Q: What surface does this antibody Fv cover on its target, a DUF488 domain-containing protein?

Target: MEIYTIGFTKKSAEEFFEILKQNGIKCLIDVRLHNQSQLAGFAKRNDLKYFLRELCGTEYQHEPRLAPTEEILEDYRHKKIGWEEYRQRFLKLLADRKVAEFLPRQLFETPTVLLCSESQAEYCHRRLVAEYLQRVWGDVVIRDL

Starting Fv: VH: EVQLVQSGAEVKKPGASVKVSCKASGYNFKKYILYWVRQAPGQGLEWIGEIIVLFGRLNFNEKFKSRATLTVDTSTSTAYLELSSLRSEDTAVYYCARNGPDFYWGQGTLVTVSS VL: DIQMTQSPSSLSASVGDRVTITCKASQNVGNFLAWFQQKPGKAPKGLIRSASALASGVPSRFSGSGSGTDFTLTISSLQPEDFATYYCQQYGYQTLTFGQGTKVEIK

This is the structural model for those sequences.
């Protein structure tokens, strides 16, 4: 199965939605803890849901159980922890939450994308979610958009 | 059809290094995690570490982290374990294995460390 | 690290017996538990994935059950070819851990 990832930072609305259309994305899972960000107006929860449906025919789901806790986010953003400690804490959190048990594997039988804000997947928890699912499900190809 | 074929047995002296190869065939090498396990004579299975092949990301058993190096060559679909500063306690059969949904194991490579 | 404890460490049984092996995790691993069979001088072979899903080509006399911390491998009617050591393994966390093994001897 394929798991796509995308971020909205440093993308215009046109770039963002055209990428989703060109890849035939059917569902977008928003893995942000807080989805009311002002960084890109089109990425606010209700506006994003509307644009996905109307421009792409894409369903929207917000899944905060795939996001870090407030504490982990604050510790990383305030430089109390580095990336490697953030990664270890977040991957343990996903395991403790049993996320691969409550996410239906069938969701990824159609093109489905994990969304967070960062422009690069390498330093975003969206890729860490995909890597965790690859470990426990097997046969996963990760595609960073 | 899935096969993991390992390099042959090695005999080493304490303080040396060993490099074991694992050539994969019959599946998409980048789609899976490949891990290494060892088994000392008469003992159970011990996980050494893993590589997420697509990204080259490593996770280790802390016991081996300072001495083990895991690499891949995606052009040949081959994984490598290098273990340095060998001791007699490192005498074991070393296996490569691929994660699910079906698990596959290499045939094993005996490494003997003796003075 | 997550400790995996198997019981018993060894057992003897007759052909046709029902054999039960247990595996206990030191913390909740969900259903991400595998069972392996290893015959002397051979690599391990996957039997069960996801606590209860049989691997391809595994006889139906093998079954797995349990979730969280307590797991069971059952052989419903022991056959001579089932003489082996059995290992559980958790894969729900970033570090993989095996049980210490259970040796099954015929007769």
């Amino acid at each position: 199965m394929e798991i796509y990832t995308i971020g909205f930072t440093k993308k215009s609305a046109e770039e963002f939605f055209e990428i989703l259309k060109q890849n035939g994305i059917k569902c977008l899972i928003d893995v942000r803890l807080h989805n009311q960000s002002q960084l890109a107006g089109f990425a606010k929860r209700n506006d994003l849901k509307y644009f996905l449906r109307e421009l792409c025919g894409t369903e929207y789901q917000h899944e905060p159980r795939l996001a870090p806790t407030e504490e982990i986010l604050e510790d990383y953003r305030h430089k109390k922890i580095g990336w490697e400690e953030y990664r270890q804490r977040f991957l343990k959190l996903l395991a403790d939450r049993k996320v691969a048990e409550f996410l239906p594997r069938q969701l990824f039988e159609t093109p489905t994308v994990l969304l967070c804000s960062e422009s690069q997947a390498e330093y975003c928890h969206r890729r860490l979610v995909a890597e965790y699912l690859q470990r426990v499900w097997g046969d996963v190809v990760i595609r960073d958009l | 059809e899935v096969q993991l074929v390992q390099s042959g047995a090695e005999v080493k002296k304490p303080g040396a290094s060993v490099k074991v190869s694992c050539k994969a065939s019959g599946y998409n090498f980048k789609k899976y995690i490949l891990y290494w396990v060892r088994q000392a004579p008469g003992q159970g299975l011990e996980w050494i570490g893993e590589i997420i092949v697509l990204f080259g990301r490593l996770n280790f058993n802390e016991k081996f982290k300072s001495r083990a190096t895991l690499t891949v060559d995606t052009s040949t679909s081959t994984a490598y374990l290098e273990l340095s500063s060998l001791r007699s306690e490192d005498t074991a059969v070393y296996y490569c294995a691929r994660n699910g949904p079906d698990f596959y194991w290499g045939q094993g490579t005996l490494v003997t460390v003796s003075s | 690290d997550i400790q995996m404890t198997q019981s018993p460490s060894s057992l003897s049984a007759s052909v046709g017996d029902r054999v039960t092996i247990t595996c206990k995790a030191s913390q909740n691993v969900g259903n991400f538990l595998a069972w392996f069979q290893q015959k002397p001088g051979k690599a391990p072979k996957g039997l069960i994935r996801s606590a209860s899903a049989l691997a391809s080509g595994v006889p139906s006399r093998f079954s797995g059950s349990g979730s969280g911390t307590d797991f069971t491998l059952t052989i419903s009617s022991l056959q001579p070819e089932d003489f082996a050591t059995y290992y559980c393994q958790q894969y729900g966390y970033q570090t993989l851990t095996f049980g210490q093994g259970t040796k099954v001897e015929i007769k």

A: It covers a mostly helical face and a neighboring loop and strand. Structures and outcomes alike are computed, so every effect is a prediction rather than a measurement. Binder residues are marked HC (heavy chain) or LC (light chain); unmarked residues are the target's. Numbering is sequential along each chain.

Q: The first step is HC K30L, at a lysine with no steady target contact. Does it cost any binding?

A: Yes, predicted binding drops sharply. The variant cannot be placed reliably on the target, and the contacts don't explain why.

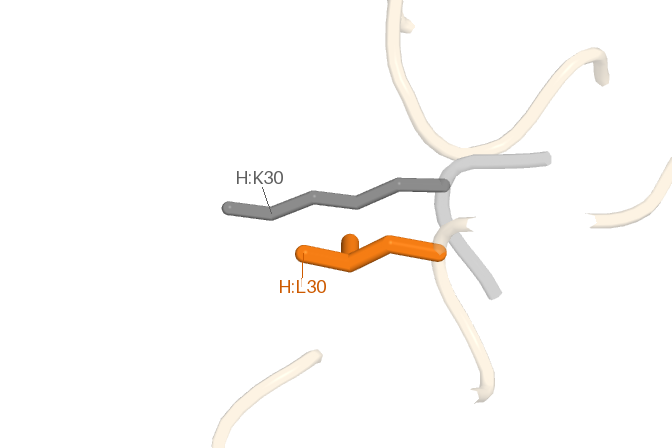
HC K30L, with the old side chain gray and the new one orange; target residues, blue in close-ups, are too distant to appear here. Only one of the repeated predictions is pictured each time, with dashes for its possible hydrogen bonds; the discussion ignores those that don't recur across predictions.

Q: HC Tyr32 only grazes Gln134. What would HC Y32V do to target engagement?

A: Much weaker engagement is expected. No convincing complex forms; perhaps the ring supports its own loop in a way valine cannot.

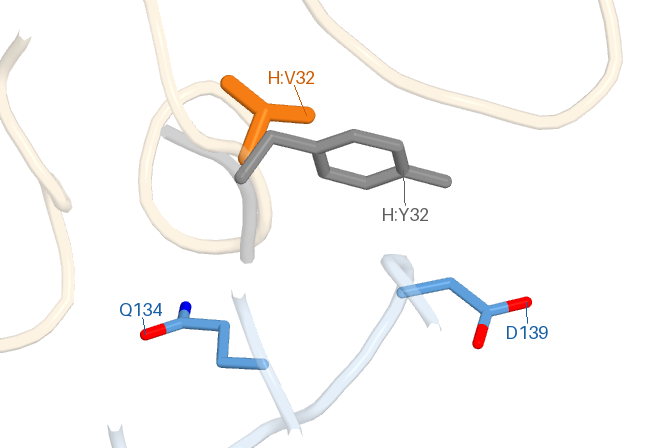
HC Y32V laid onto the earlier pose, with target Gln134 and Asp139.

Q: Does HC Y32K, replacing the same tyrosine, match the running best?

A: It is predicted to fall far short. Its placement is uncertain too, suggesting that a flexible, charged chain is no substitute for the ring.

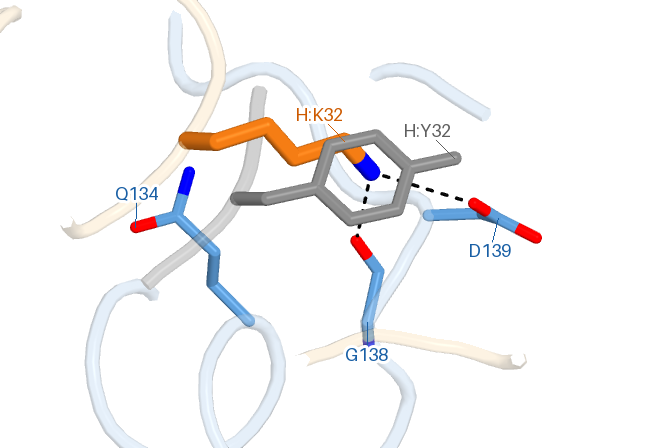
HC Y32K with target Gln134, Gly138 and Asp139.

Q: HC Phe55 rests against Arg127, Glu131 and Ile142. Is there a cost to HC F55L?

A: Yes, a large loss of computed binding. No dependable pose emerges. Leucine is still hydrophobic, but may lack the broad, flat face needed to span those side chains.

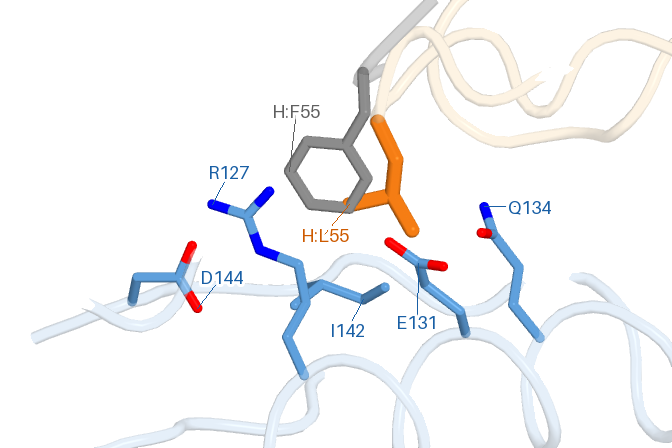
HC F55L laid onto the earlier pose, with target Arg127, Glu131 and Ile142.

Q: HC Lys31 touches Val141, and its backbone hydrogen-bonds to Gln134. What follows from HC K31L?

A: Engagement is predicted to be far weaker. The binding position becomes unclear. Leucine could offer the same backbone bond, so lysine's charge or reach may matter, with acidic Asp139 nearby.

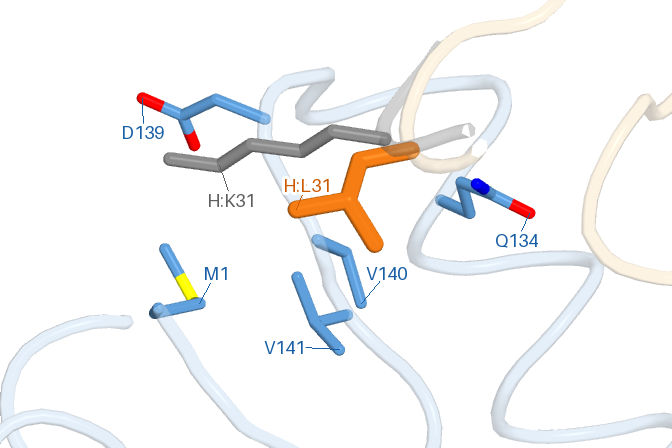
HC K31L laid onto the earlier pose, with target Gln134, Asp139 and Val141.

Q: LC Asn28 lies against Lys98 and makes a backbone hydrogen bond to it. How does LC N28R compare with the running best?

A: Its modelled binding falls far short. There is no trustworthy pose to inspect, but a bulky positive group beside lysine is plausibly unwelcome.

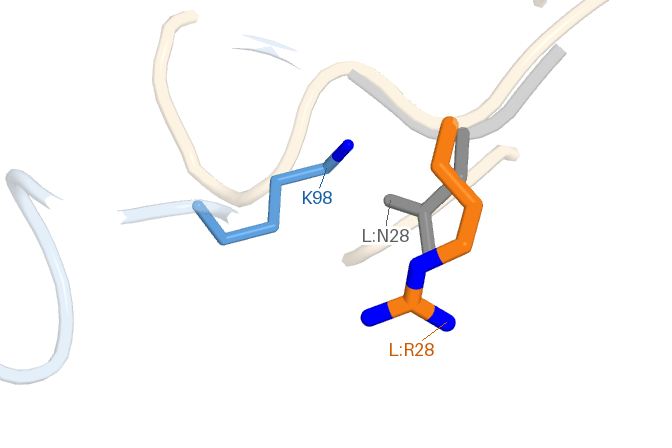
LC N28R laid onto the earlier pose, with target Lys98.

Q: Back at HC Tyr32, which brushes Gln134, does HC Y32L cost anything?

A: Yes, predicted binding is largely lost. Again the complex is poorly defined. Taken with valine and lysine, this suggests a need for aromatic shape more than simple hydrophobicity.

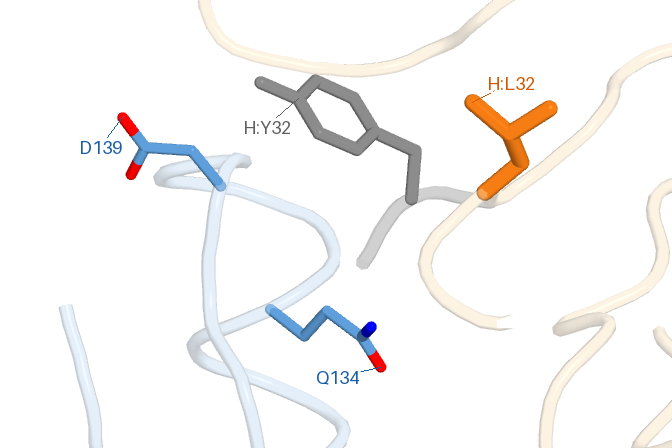
HC Y32L laid onto the earlier pose, with target Gln134 and Asp139.

Q: What should we expect from LC N28E, putting an acid where asparagine meets Lys98?

A: Weaker engagement is predicted, though less severely than with arginine. Glutamate hardly reaches Lys98, and LC Tyr93 loses its hydrogen bond to that lysine. Compact fit seems to count for more than opposite charge.

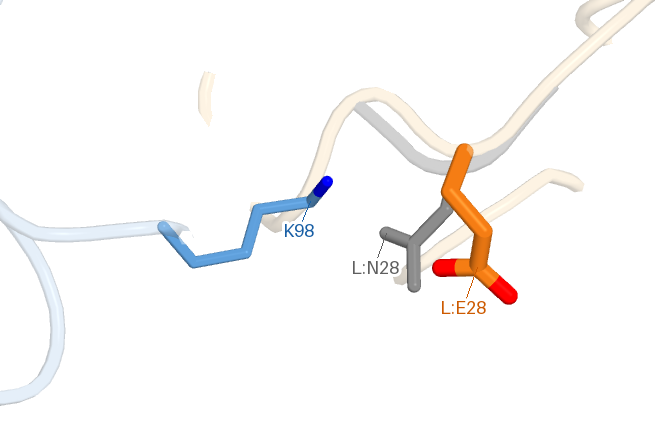
LC N28E with target Lys98.

Q: LC Phe32 covers Ala100, Glu101 and Val136. Does LC F32G retain the binding of the running best?

A: It falls short in the prediction. Glycine makes no lasting contact, HC Ile33 leaves Arg135, and LC Gly92 loses its backbone bond to Tyr132. A new backbone hydrogen bond from LC Asn31 to Glu101 apparently cannot compensate.

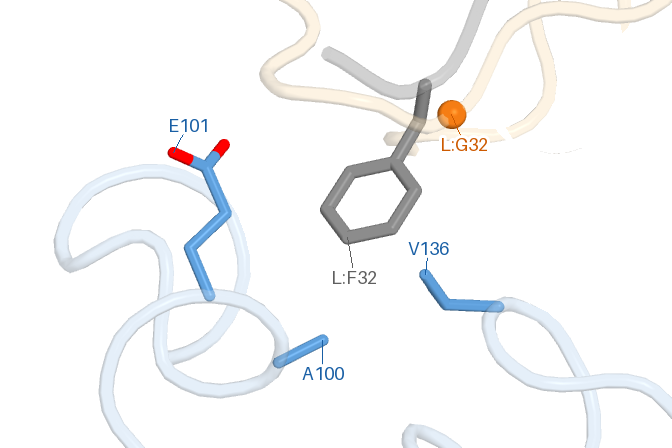
LC F32G with target Ala100, Glu101 and Val136.

Q: LC Tyr91 also leans on Val136. Do we give up binding with LC Y91R?

A: Yes, the computed loss is large. The Fv finds no reliable position, possibly because arginine brings positive charge beside hydrophobic Val136 and positive Arg135. The starting design remains the running best.

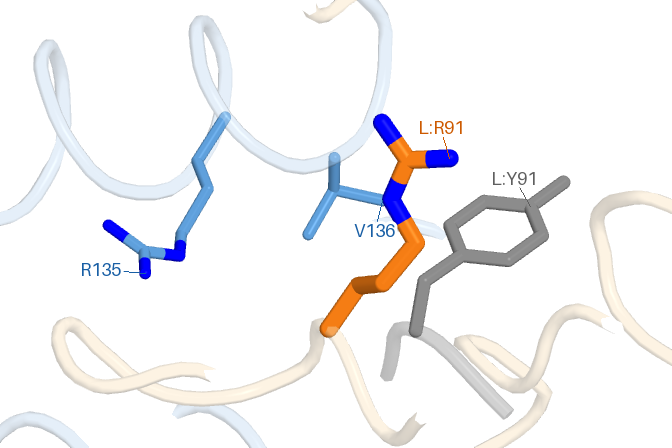
LC Y91R with target Arg135 and Val136.

Q: LC Gln94 touches Leu91 and hydrogen-bonds through its backbone to Arg135. What is the consequence of LC Q94I?

A: Stronger predicted engagement, making this the running best. Isoleucine keeps both contacts and also packs against Arg135, probably suiting the nonpolar surface of Leu91 and the arginine's stem. Elsewhere, HC Glu50 gains packing against Arg135, HC Arg57 hydrogen-bonds to the Glu122 backbone, and the LC Asn31 backbone bonds to Glu101.

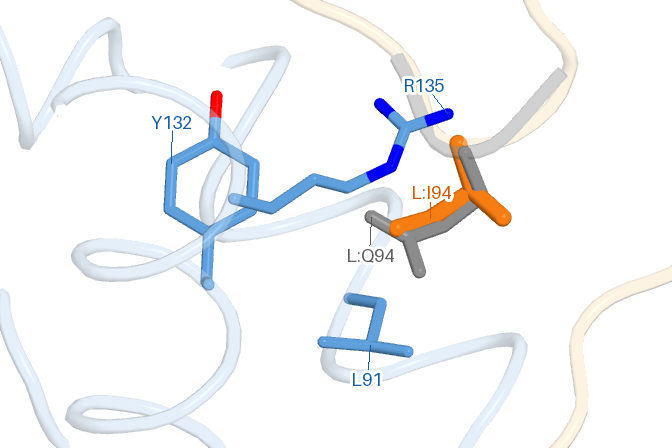
LC Q94I with target Leu91, Tyr132 and Arg135.

Q: With LC Q94I carried forward, HC Lys30 just brushes Gln134. Does HC K30L retain, exceed or fall short of this design's binding?

A: It is predicted to retain it, and the swap is not kept. Leucine has no steady contact, and LC Asn31 stops packing against Glu101. The same swap was very costly earlier, so LC Ile94 may make the interface more tolerant.

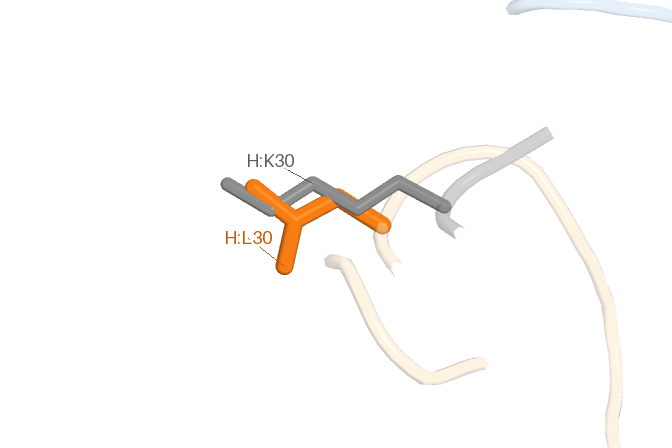
HC K30L, with no target residue close enough to draw.

Q: HC Phe55 still meets Arg127, Glu131 and Ile142. Does HC F55Y carry a cost?

A: No, modelled binding holds, and the running best is unchanged. Tyrosine preserves the packing and adds a hydrogen bond to Asp144, while HC Arg57 loses its bond to Glu122. The ring appears to matter more than the hydroxyl.

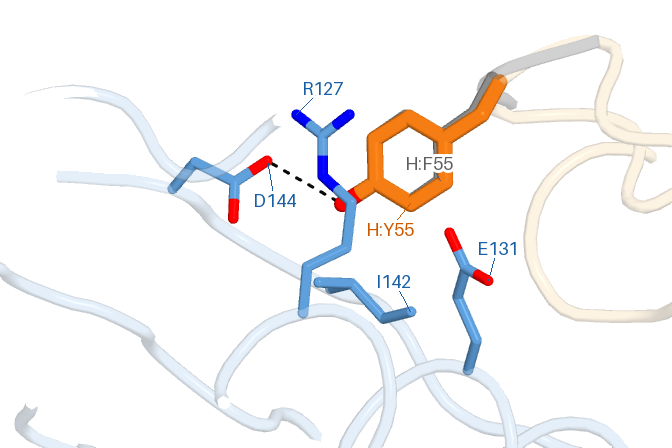
HC F55Y with target Arg127, Glu131, Ile142 and Asp144.

Q: HC Leu54 sits against Ile142. What would HC L54Q do to engagement?

A: It is expected to strengthen it, and this becomes the running best. Glutamine still touches Ile142 and adds hydrogen bonds to that residue's backbone and to Gln134. HC Lys31 gains contact with Val140 but loses its backbone bond to Gln134; the bonds from HC Arg57 to Glu122 and LC Asn31 to Glu101 also go. The amide likely satisfies polar groups along the strand that leucine could only cover.

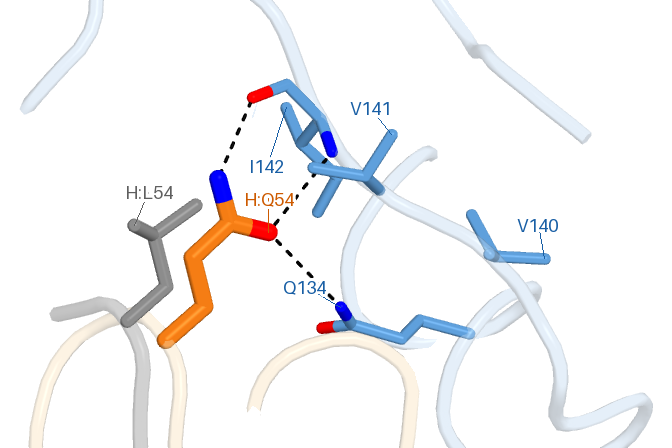
HC L54Q with target Gln134, Val140, Val141 and Ile142.

Q: With both swaps in place, LC Leu96 contacts Arg135. Where does LC L96D stand against the running best?

A: About level in predicted binding, so leucine stays. Aspartate forms a salt bridge with Arg135, and LC Tyr93 gains a hydrogen bond to Lys98. However, LC Tyr93 and LC Ile94 lose their backbone bonds to Arg135, which may cancel the gains.

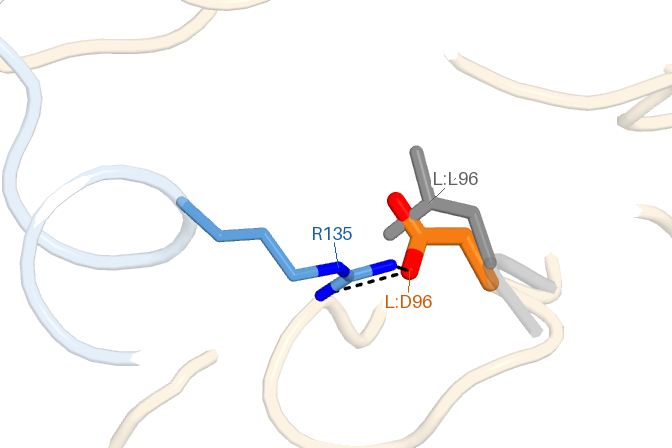
LC L96D with target Arg135.

Q: HC Tyr32 now lies over Gly138 and Asp139. Does HC Y32W cost anything?

A: No, computed binding holds, and tyrosine stays. Tryptophan covers the same residues, consistent with a preference for aromatics. HC Pro101 gains contact with Trp137 and the bonds to Glu122 and Glu101 return, but HC Gln54 loses its Gln134 bond and HC Glu50 its packing against Arg135.

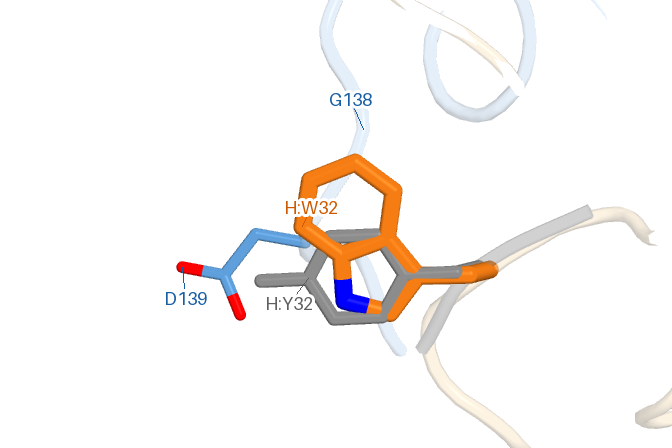
HC Y32W with target Gly138 and Asp139.

Q: Which design comes out best overall?

A: HC L54Q/LC Q94I, with far better predicted binding than the start and a confidently modelled interface.

Its sequence: VH: EVQLVQSGAEVKKPGASVKVSCKASGYNFKKYILYWVRQAPGQGLEWIGEIIVQFGRLNFNEKFKSRATLTVDTSTSTAYLELSSLRSEDTAVYYCARNGPDFYWGQGTLVTVSS VL: DIQMTQSPSSLSASVGDRVTITCKASQNVGNFLAWFQQKPGKAPKGLIRSASALASGVPSRFSGSGSGTDFTLTISSLQPEDFATYYCQQYGYITLTFGQGTKVEIK

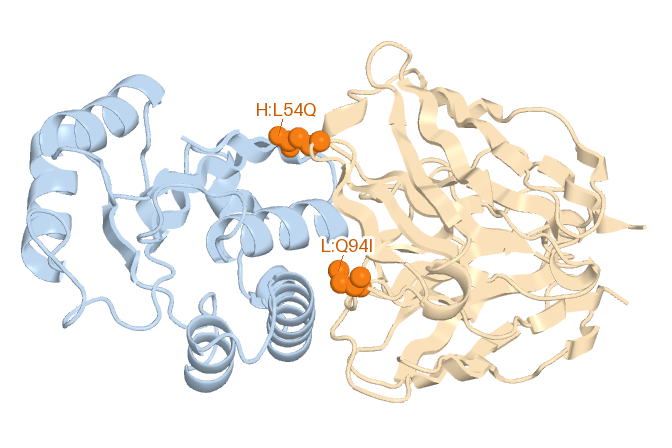
The final complex, with the target pale blue, the binder pale orange, and HC Gln54 and LC Ile94 as orange spheres.

Q: What does this target want from a binder?

A: The predictions favor surrounding Arg135 with a salt bridge from HC Glu50, backbone hydrogen bonds from the third LC binding loop, and nonpolar packing from LC Ile94. Beside Gln134 and the Ile142 backbone, they favor an amide at HC 54.

They also favor aromatics: HC 55 across Arg127, Glu131 and Ile142, HC 32 over Gly138 and Asp139, and LC 32 and LC 91 around Val136. The alternative rings were tolerated in already improved designs, however, so background may contribute. HC Lys31, which ends up salt-bridged to Asp139, and compact LC Asn28 beside Lys98 look worth keeping.

The predictions disfavor removing those rings or placing arginine beside Lys98 or Arg135, and simply adding an acid next to either brings no expected gain.